Editing a minibinder against a Bradyrhizobium SH3 domain-containing protein

The target, an SH3 domain-containing protein from Bradyrhizobium: MKKLRLAAAALFAFPAISHASYTECSVPKETELANRPGGQTEPRWSPIEKGQKVAIRDTYRDWVFVVHYDKDSGESLYGWVQRDGLANCRAKDGTP

The starting minibinder: NNSELSFSAEQLENMQKMDEVFRQLARKVIATGKPLTKDEIREAFKSVDLKPSEDAVAAFAGFMGMDADYFRNFASPAFLAAQ

Co-folded model of the target and the binder:
Amino acid sequence: MKKLRLAAAALFAFPAISHASYTECSVPKETELANRPGGQTEPRWSPIEKGQKVAIRDTYRDWVFVVHYDKDSGESLYGWVQRDGLANCRAKDGTP
Amino acid sequence: NNSELSFSAEQLENMQKMDEVFRQLARKVIATGKPLTKDEIREAFKSVDLKPSEDAVAAFAGFMGMDADYFRNFASPAFLAAQ
């Protein structure tokens, strides 16, 4: 399946199993997730603990839509955080 | 390490599925001009074989109940167009 024939097809970006790159940042302070840019925090979502990392999904002005992984539950939690609340951002490649 | 964000191949696929859920819901709000219902949110998750918690559905209903102009302003064109 992972042969040079598929590599030629992959040059045309068939998306089925492709892993996209993403930007990873850390949060230097415990950070609550907002329900929209400039919105109220969602009290039912766990805050991002100090030092945890997030993946950026989108941006809007001073706000960044992120996903973080709760290691205890394994659940992905999504929400908006202020751009100024992120640090040490770097590109990551999705690898199989 | 608790702070290390590391995705398995399956977790990356689920993250991409979530991106598709956001795109579907954004496009629907833009097209209809109406707030999303919880049933529409559940159907978007089902379309990519994900089962959200009821907390996630409720958060999406409050979060994604914005009008079409809000979605056009915060969802980047590249994100909306991506597969």
């Amino acid at each position: 399946m992972k042969k040079l024939r598929l590599a030629a097809a992959a040059l045309f970006a068939f998306p089925a199993i492709s892993h996209a790159s993403y930007t990873e940042c850390s949060v230097p302070k415990e950070t609550e997730l907002a329900n929209r840019p400039g919105g109220q925090t969602e009290p039912r979502w766990s805050p991002i603990e100090k030092g945890q990392k997030v993946a950026i999904r989108d941006t809007y002005r001073d706000w960044v839509f992120v996903v973080h992984y709760d290691k205890d539950s394994g659940e992905s939690l999504y929400g908006w955080v202020q751009r100024d609340g992120l640090a040490n951002c770097r590109a990551k490649d999705g690898t199989p | 390490n608790n702070s290390e964000l590391s995705f398995s191949a399956e977790q990356l696929e689920n993250m991409q599925k979530m991106d598709e859920v956001f795109r579907q819901l954004a496009r629907k709000v833009i097209a209809t001009g109406k707030p999303l219902t919880k049933d529409e949110i559940r159907e978007a998750f089902k379309s990519v074989d994900l089962k959200p918690s009821e907390d996630a559905v409720a958060a999406f209903a409050g979060f994604m109940g914005m009008d079409a102009d809000y979605f056009r302003n915060f969802a980047s064109p590249a994100f909306l167009a991506a597969q």

All structures and outcomes here are computed predictions, not measurements.

Trial 1. Problem: Binder Tyr70, in helix 4, rests against target Arg36 and Pro37. What does Y70M do? Solution: The modelled interaction gets weaker, and the variant cannot be placed reliably on the target. A flat ring probably suits this target loop better than a flexible chain does.

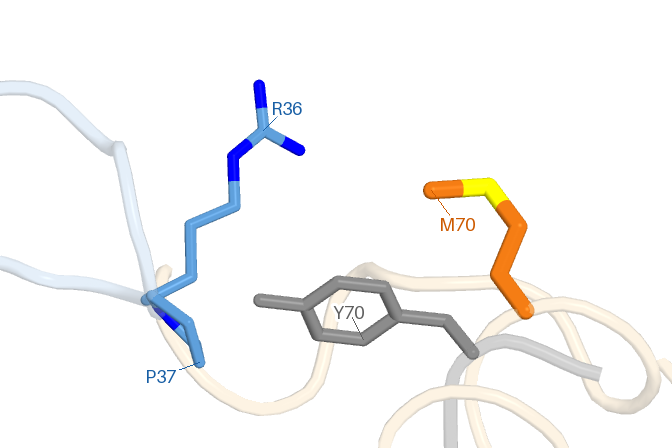
Y70M overlaid on the earlier pose, with the old side chain gray, the new one orange, and target Arg36 and Pro37 blue. Each close-up shows one of several predicted models, with close polar atoms joined by dashes; the text counts only contacts that most of the models share.

Trial 2. Problem: Ser76, in a binder loop, hydrogen-bonds to target Asp58 through both backbone and side chain. How does S76D fare? Solution: It is predicted to bind worse, and no dependable arrangement emerges. The likely cause is that a hydrogen-bond donor gives way to a negative charge, which Asp58 would repel.

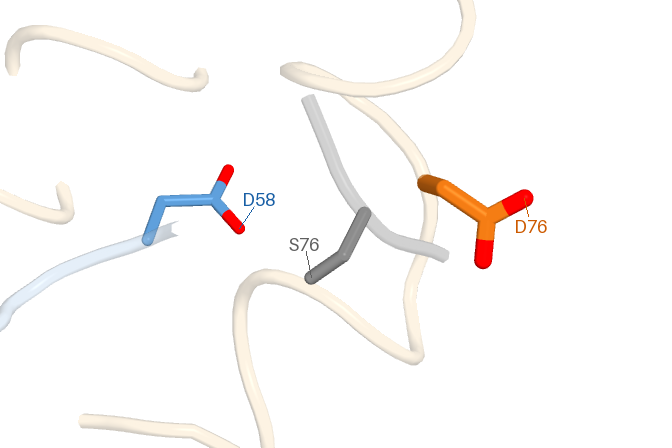
S76D overlaid on the earlier pose beside target Asp58.

Trial 3. Problem: Binder Phe74, in helix 4, lies against target Tyr60 and Trp80. What follows from F74N? Solution: The predicted effect is negative, and the binder's placement becomes uncertain. A small polar amide probably covers these aromatic residues less well than a ring does.

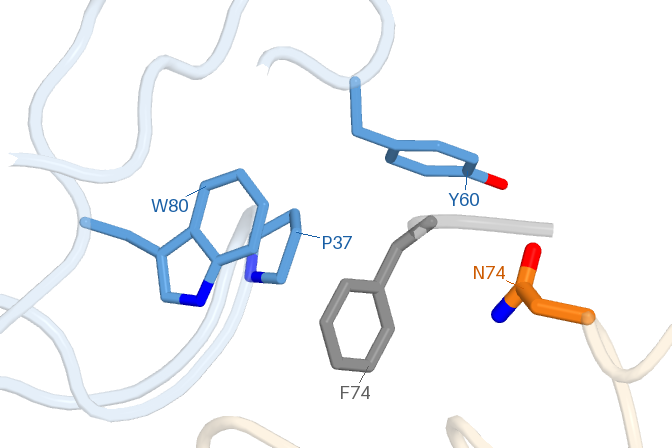
F74N overlaid on the earlier pose near target Pro37, Tyr60 and Trp80.

Trial 4. Problem: Binder loop residue Leu5 touches target Lys53. In binder helix 1, Ala9 has no consistent partner and Met18 meets target Tyr78. What happens with L5D, A9P and M18S together? Solution: The modelled interaction gets much stronger, and this becomes the working design. The binder shifts, with its Asp5 adding a backbone hydrogen bond to target Lys53, its Pro9 and Leu12 reaching target Pro96, and its Ser18 still touching target Tyr78. An acid near lysine and added nonpolar contact could both help, but no edit can be credited alone.

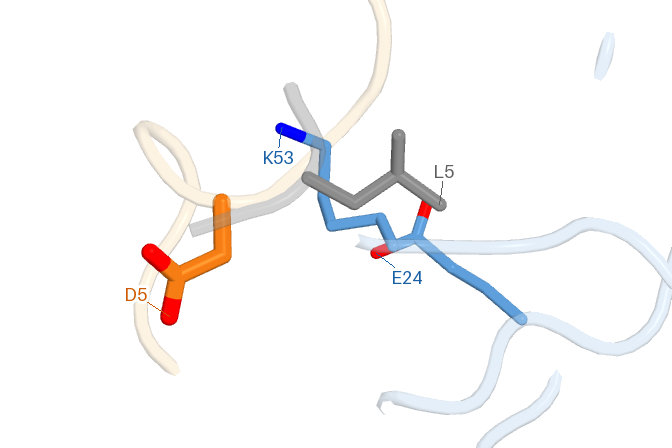
L5D near target Glu24 and Lys53, with the old binder overlaid on the new pose.

Trial 5. Problem: Binder Phe63, in helix 3, nestles among target Asn35, Trp45, Phe65 and Tyr78. What is the effect of F63V? Solution: The variant is predicted to bind worse. Valine reaches only Trp45, which suggests that it is too short to fill this largely aromatic site.

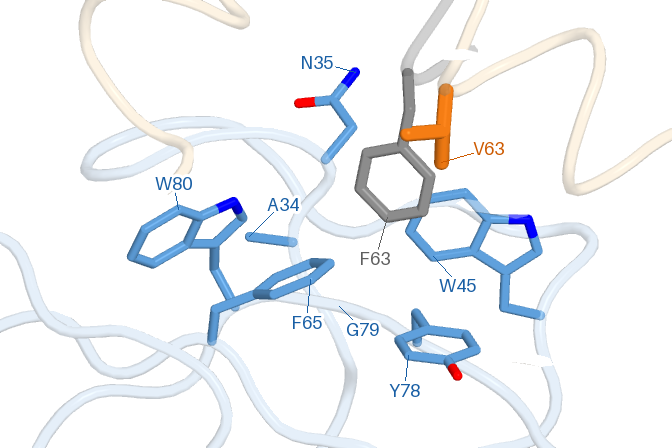
F63V with target Asn35, Trp45, Phe65 and Tyr78.

Trial 6. Problem: Binder Asp19, in helix 1, forms a salt bridge with target Arg57 and hydrogen-bonds to target Tyr78. How does D19M compare? Solution: The predicted effect is strongly negative, with no trustworthy model of the complex. Methionine offers neither the charge nor the side-chain hydrogen bonding of aspartate, so the edit probably removes a polar anchor.

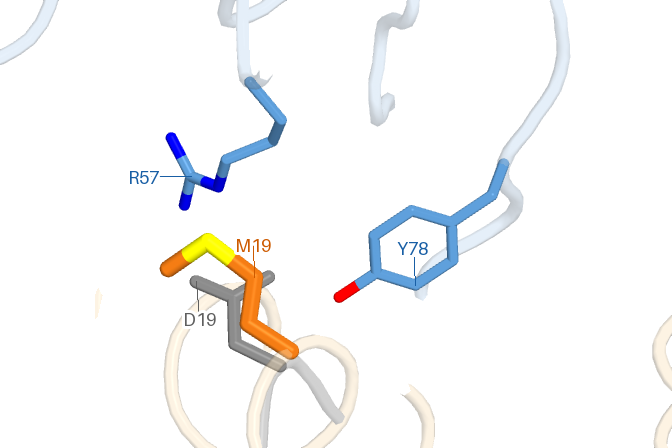
D19M overlaid on the earlier pose beside target Arg57 and Tyr78.

Trial 7. Problem: Binder Phe63 still sits among target Asn35, Trp45, Phe65 and Tyr78. What does F63W do? Solution: The modelled interaction gets much weaker. Tryptophan trades target Tyr78 for Gly79, while binder Met66 and Ser76 lose packing against target Asn35 and Asp58, respectively. Taken with the valine result, this suggests a site sized for phenylalanine, where extra bulk disturbs other contacts.

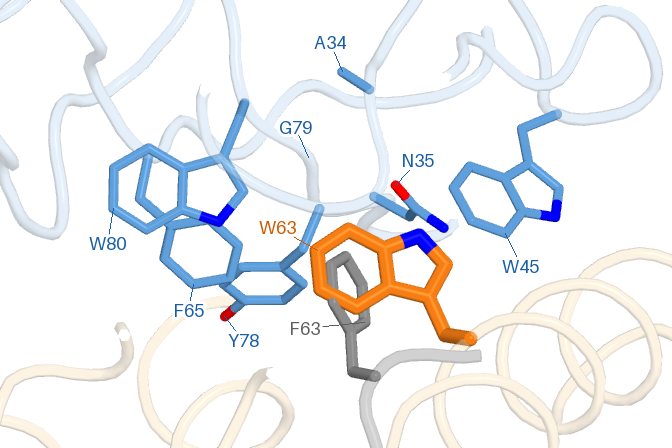
F63W with target Asn35, Trp45, Phe65, Tyr78 and Gly79.

Trial 8. Problem: Met66, in a binder loop, touches target Asn35 and Arg36. What comes of M66I? Solution: Predicted binding is about the same, so the working design keeps methionine. Isoleucine holds only Arg36, while binder Met15 gains a backbone hydrogen bond to target Tyr78 and binder Phe60 meets target Trp45. These changes may cancel out.

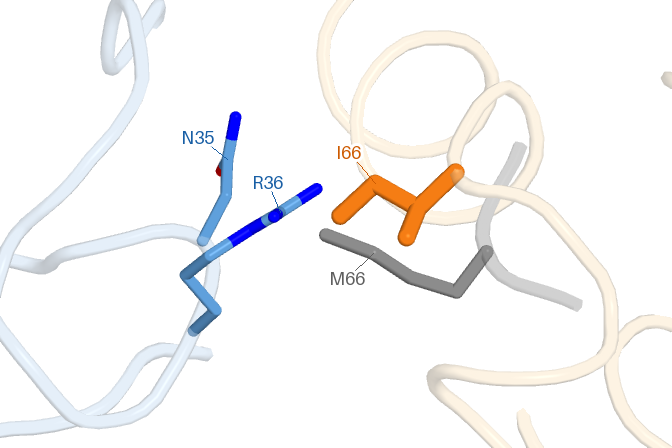
M66I beside target Asn35 and Arg36.

Trial 9. Problem: Binder Phe79, in helix 5, leans on target Arg57. How does F79A fare? Solution: It is predicted to bind much worse. Alanine finds no lasting contact, and the binder shifts. Despite some new packing elsewhere, binder Asn14 loses target Tyr69 and Ser76, and binder Asp19 no longer packs against Arg57. The large ring may therefore help set the orientation of the whole binder.

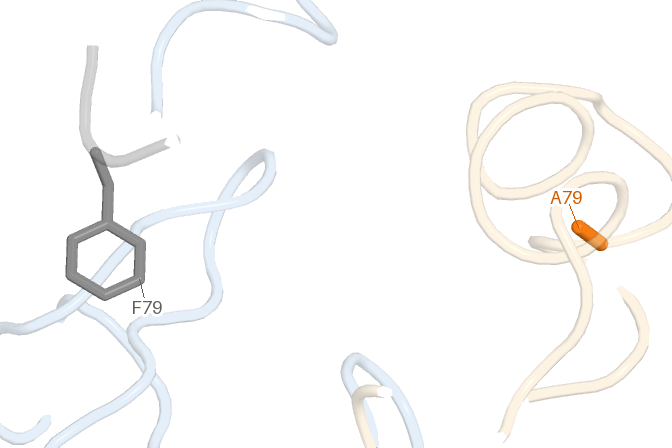
F79A with the old binder overlaid on the new pose and no target residue close enough to draw.

Trial 10. Problem: Binder Ala59, in helix 3, touches target Trp45. What happens with A59H? Solution: The predicted effect is positive, and the edit joins the working design. Histidine keeps Trp45, reaches target Leu77 and hydrogen-bonds to the backbone of target Tyr78. Its ring seems to fill spare room while offering a polar group that alanine lacks.

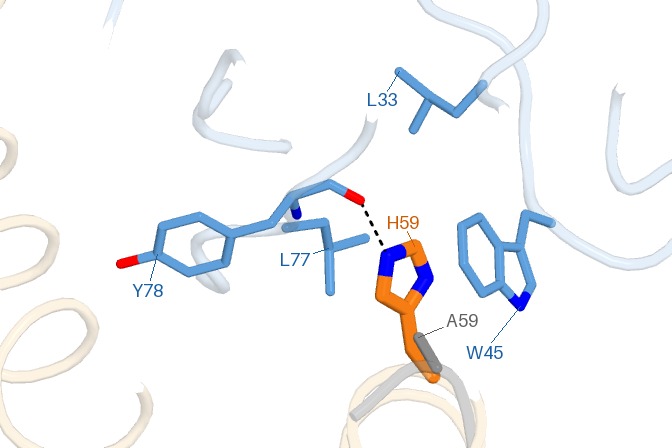
A59H with target Leu33, Trp45, Leu77 and Tyr78.

Trial 11. Problem: Binder Leu12, in helix 1, contacts target Tyr22, Gly94 and Pro96. Binder Asp19 pairs with target Arg57 and Tyr78, and binder Tyr70 lies on target Arg36 while hydrogen-bonding to target Trp80 and the Asn35 backbone. What do L12K, D19E and Y70E do together? Solution: The modelled interaction gets much weaker. The lysine loses Tyr22 but bonds to the backbone of target Asp93. Binder Glu19 keeps the salt bridge but loses Tyr78, and binder Glu70 exchanges the tyrosine's contacts for a salt bridge with Arg36. The new polar links apparently cannot repay what is lost, though each edit's share is unknown.

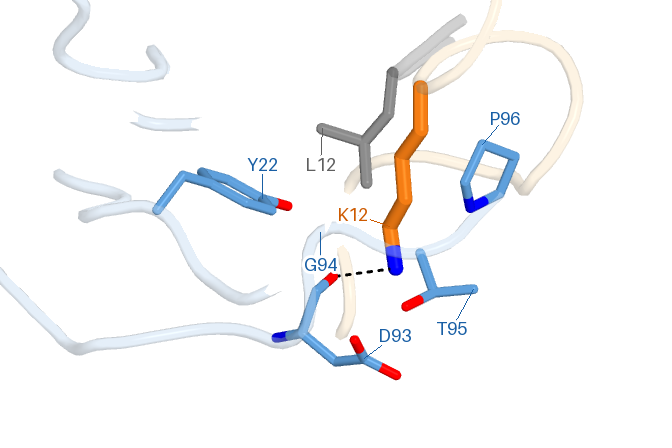
L12K with target Tyr22, Asp93, Gly94 and Pro96.

Trial 12. Problem: Ala75, in a binder loop, only grazes target Asp58. What is the effect of A75F? Solution: The variant is predicted to bind better and becomes the working design. The new ring meets target Phe65 and Trp80, and binder Phe74 also gains Trp80, although binder Phe22 loses target Tyr78. Covering more of this aromatic surface is the likely benefit.

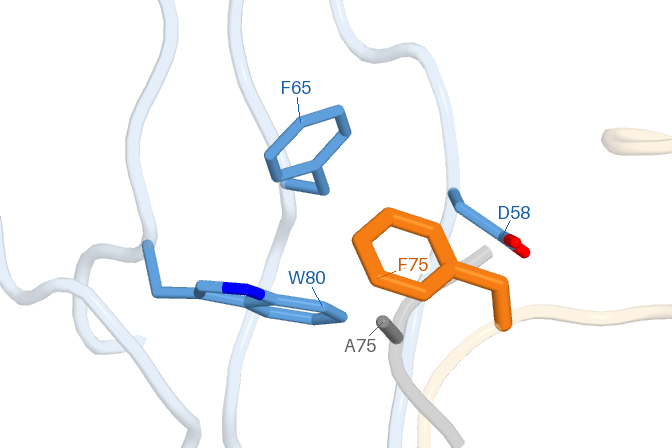
A75F with target Asp58, Phe65 and Trp80.

Trial 13. Problem: Binder loop residue Phe7 contacts target Tyr22, Glu24, Lys53, Val54 and Tyr69. How does F7Y compare? Solution: The predicted effect is neutral, and the edit is not kept. Tyrosine touches just target Tyr69 and Lys71. Some other contacts go too, but new hydrogen bonds from binder Ser18 and His59 to target Tyr78 and Trp45, respectively, may compensate.

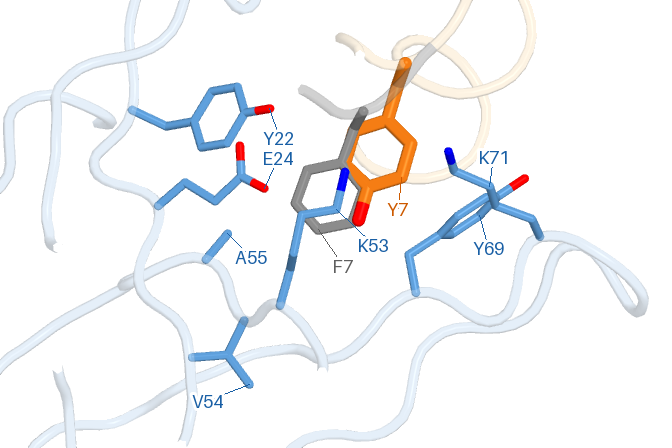
F7Y with target Tyr22, Lys53, Tyr69 and Lys71.

Trial 14. Problem: Binder Phe7 still occupies the target patch around Tyr22 and Tyr69. What does F7V do? Solution: The modelled interaction is about as strong as before, and phenylalanine stays. Valine has no regular partner, while binder Ser18 and His59 gain the same bonds as in the previous trial. Contacts alone do not fully explain this tolerance, but the ring appears dispensable.

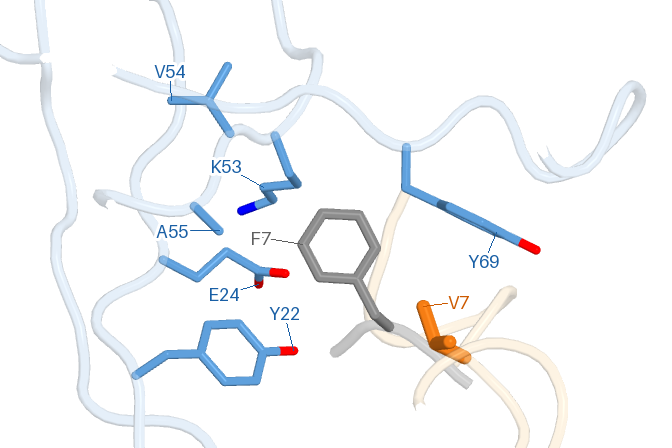
F7V with target Tyr22, Glu24, Lys53, Val54 and Tyr69.

Trial 15. Problem: Binder Phe74 now touches target Arg36, Pro37, Tyr60 and Trp80. What follows from F74H? Solution: Predicted binding hardly changes, and the working design stays as it is. Histidine retains all these partners except Arg36, which binder Met66 picks up. Set beside F74N, tried in an earlier design, this suggests that a flat ring matters more here than being strictly nonpolar.

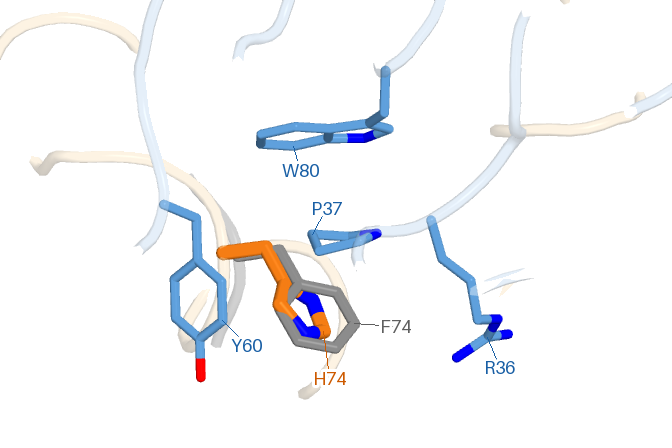
F74H with target Arg36, Pro37, Tyr60 and Trp80.

Trial 16. Problem: Binder Asn14, in helix 1, touches target Tyr69 and hydrogen-bonds to target Ser76. Binder Ser18 contacts target Tyr78, and binder His59 bonds to that residue's backbone while resting on target Trp45 and Leu77. How do N14Y, S18Y and H59M fare together? Solution: The variant is predicted to bind worse. Binder Tyr18 adds a hydrogen bond to target Glu75, and binder Met59 lies against Trp45, Leu77 and Tyr78, but the hydrogen bonds from binder positions 14 and 59 disappear. Helix 1 also loses some contact with target Gly94 and Pro96. These losses may outweigh the gains, though the edits cannot be judged separately.

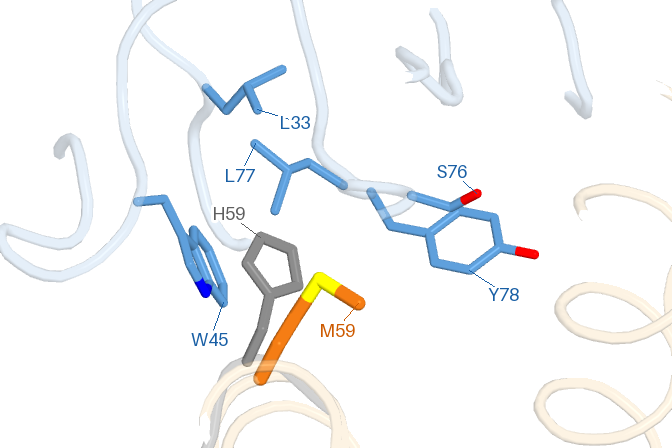
H59M with target Trp45, Leu77 and Tyr78.

The best design overall is the one from trial 12, which carries L5D, A9P, M18S, A59H and A75F and is predicted to bind much better than the start.

Its sequence: NNSEDSFSPEQLENMQKSDEVFRQLARKVIATGKPLTKDEIREAFKSVDLKPSEDAVAHFAGFMGMDADYFRNFFSPAFLAAQ

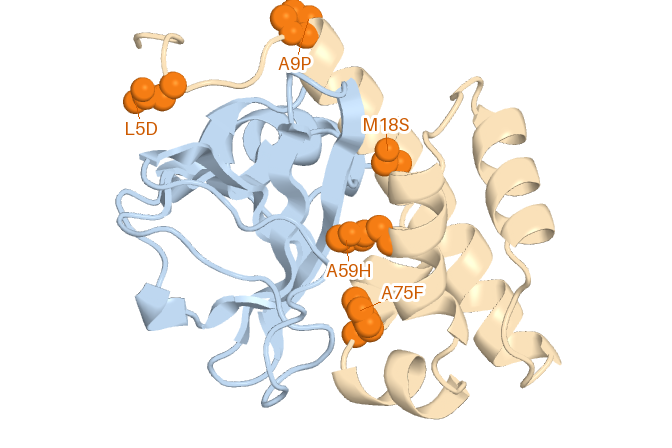
The final complex, with the target pale blue, the binder pale orange and the side chains that differ from the start as orange spheres.

The predictions favor a binder that covers the target's aromatic surface with rings of suitable size. Binder position 63 prefers phenylalanine to either valine or tryptophan. Phenylalanine also suits binder position 75, against target Phe65 and Trp80, and position 79, against target Arg57. Along the target's Arg36 loop, the models favor tyrosine at binder position 70 and either phenylalanine or histidine at 74.

The favored polar anchors are binder Asp19 for target Arg57 and Tyr78, binder His59 for the Tyr78 backbone, and binder Ser76 for target Asp58. Binder Asp5, Pro9 and Ser18 are supported only as a group, while binder positions 7 and 66 tolerate the replacements tried. The predictions argue against removing the key rings, placing an acid beside target Asp58, or taking the charge off binder position 19.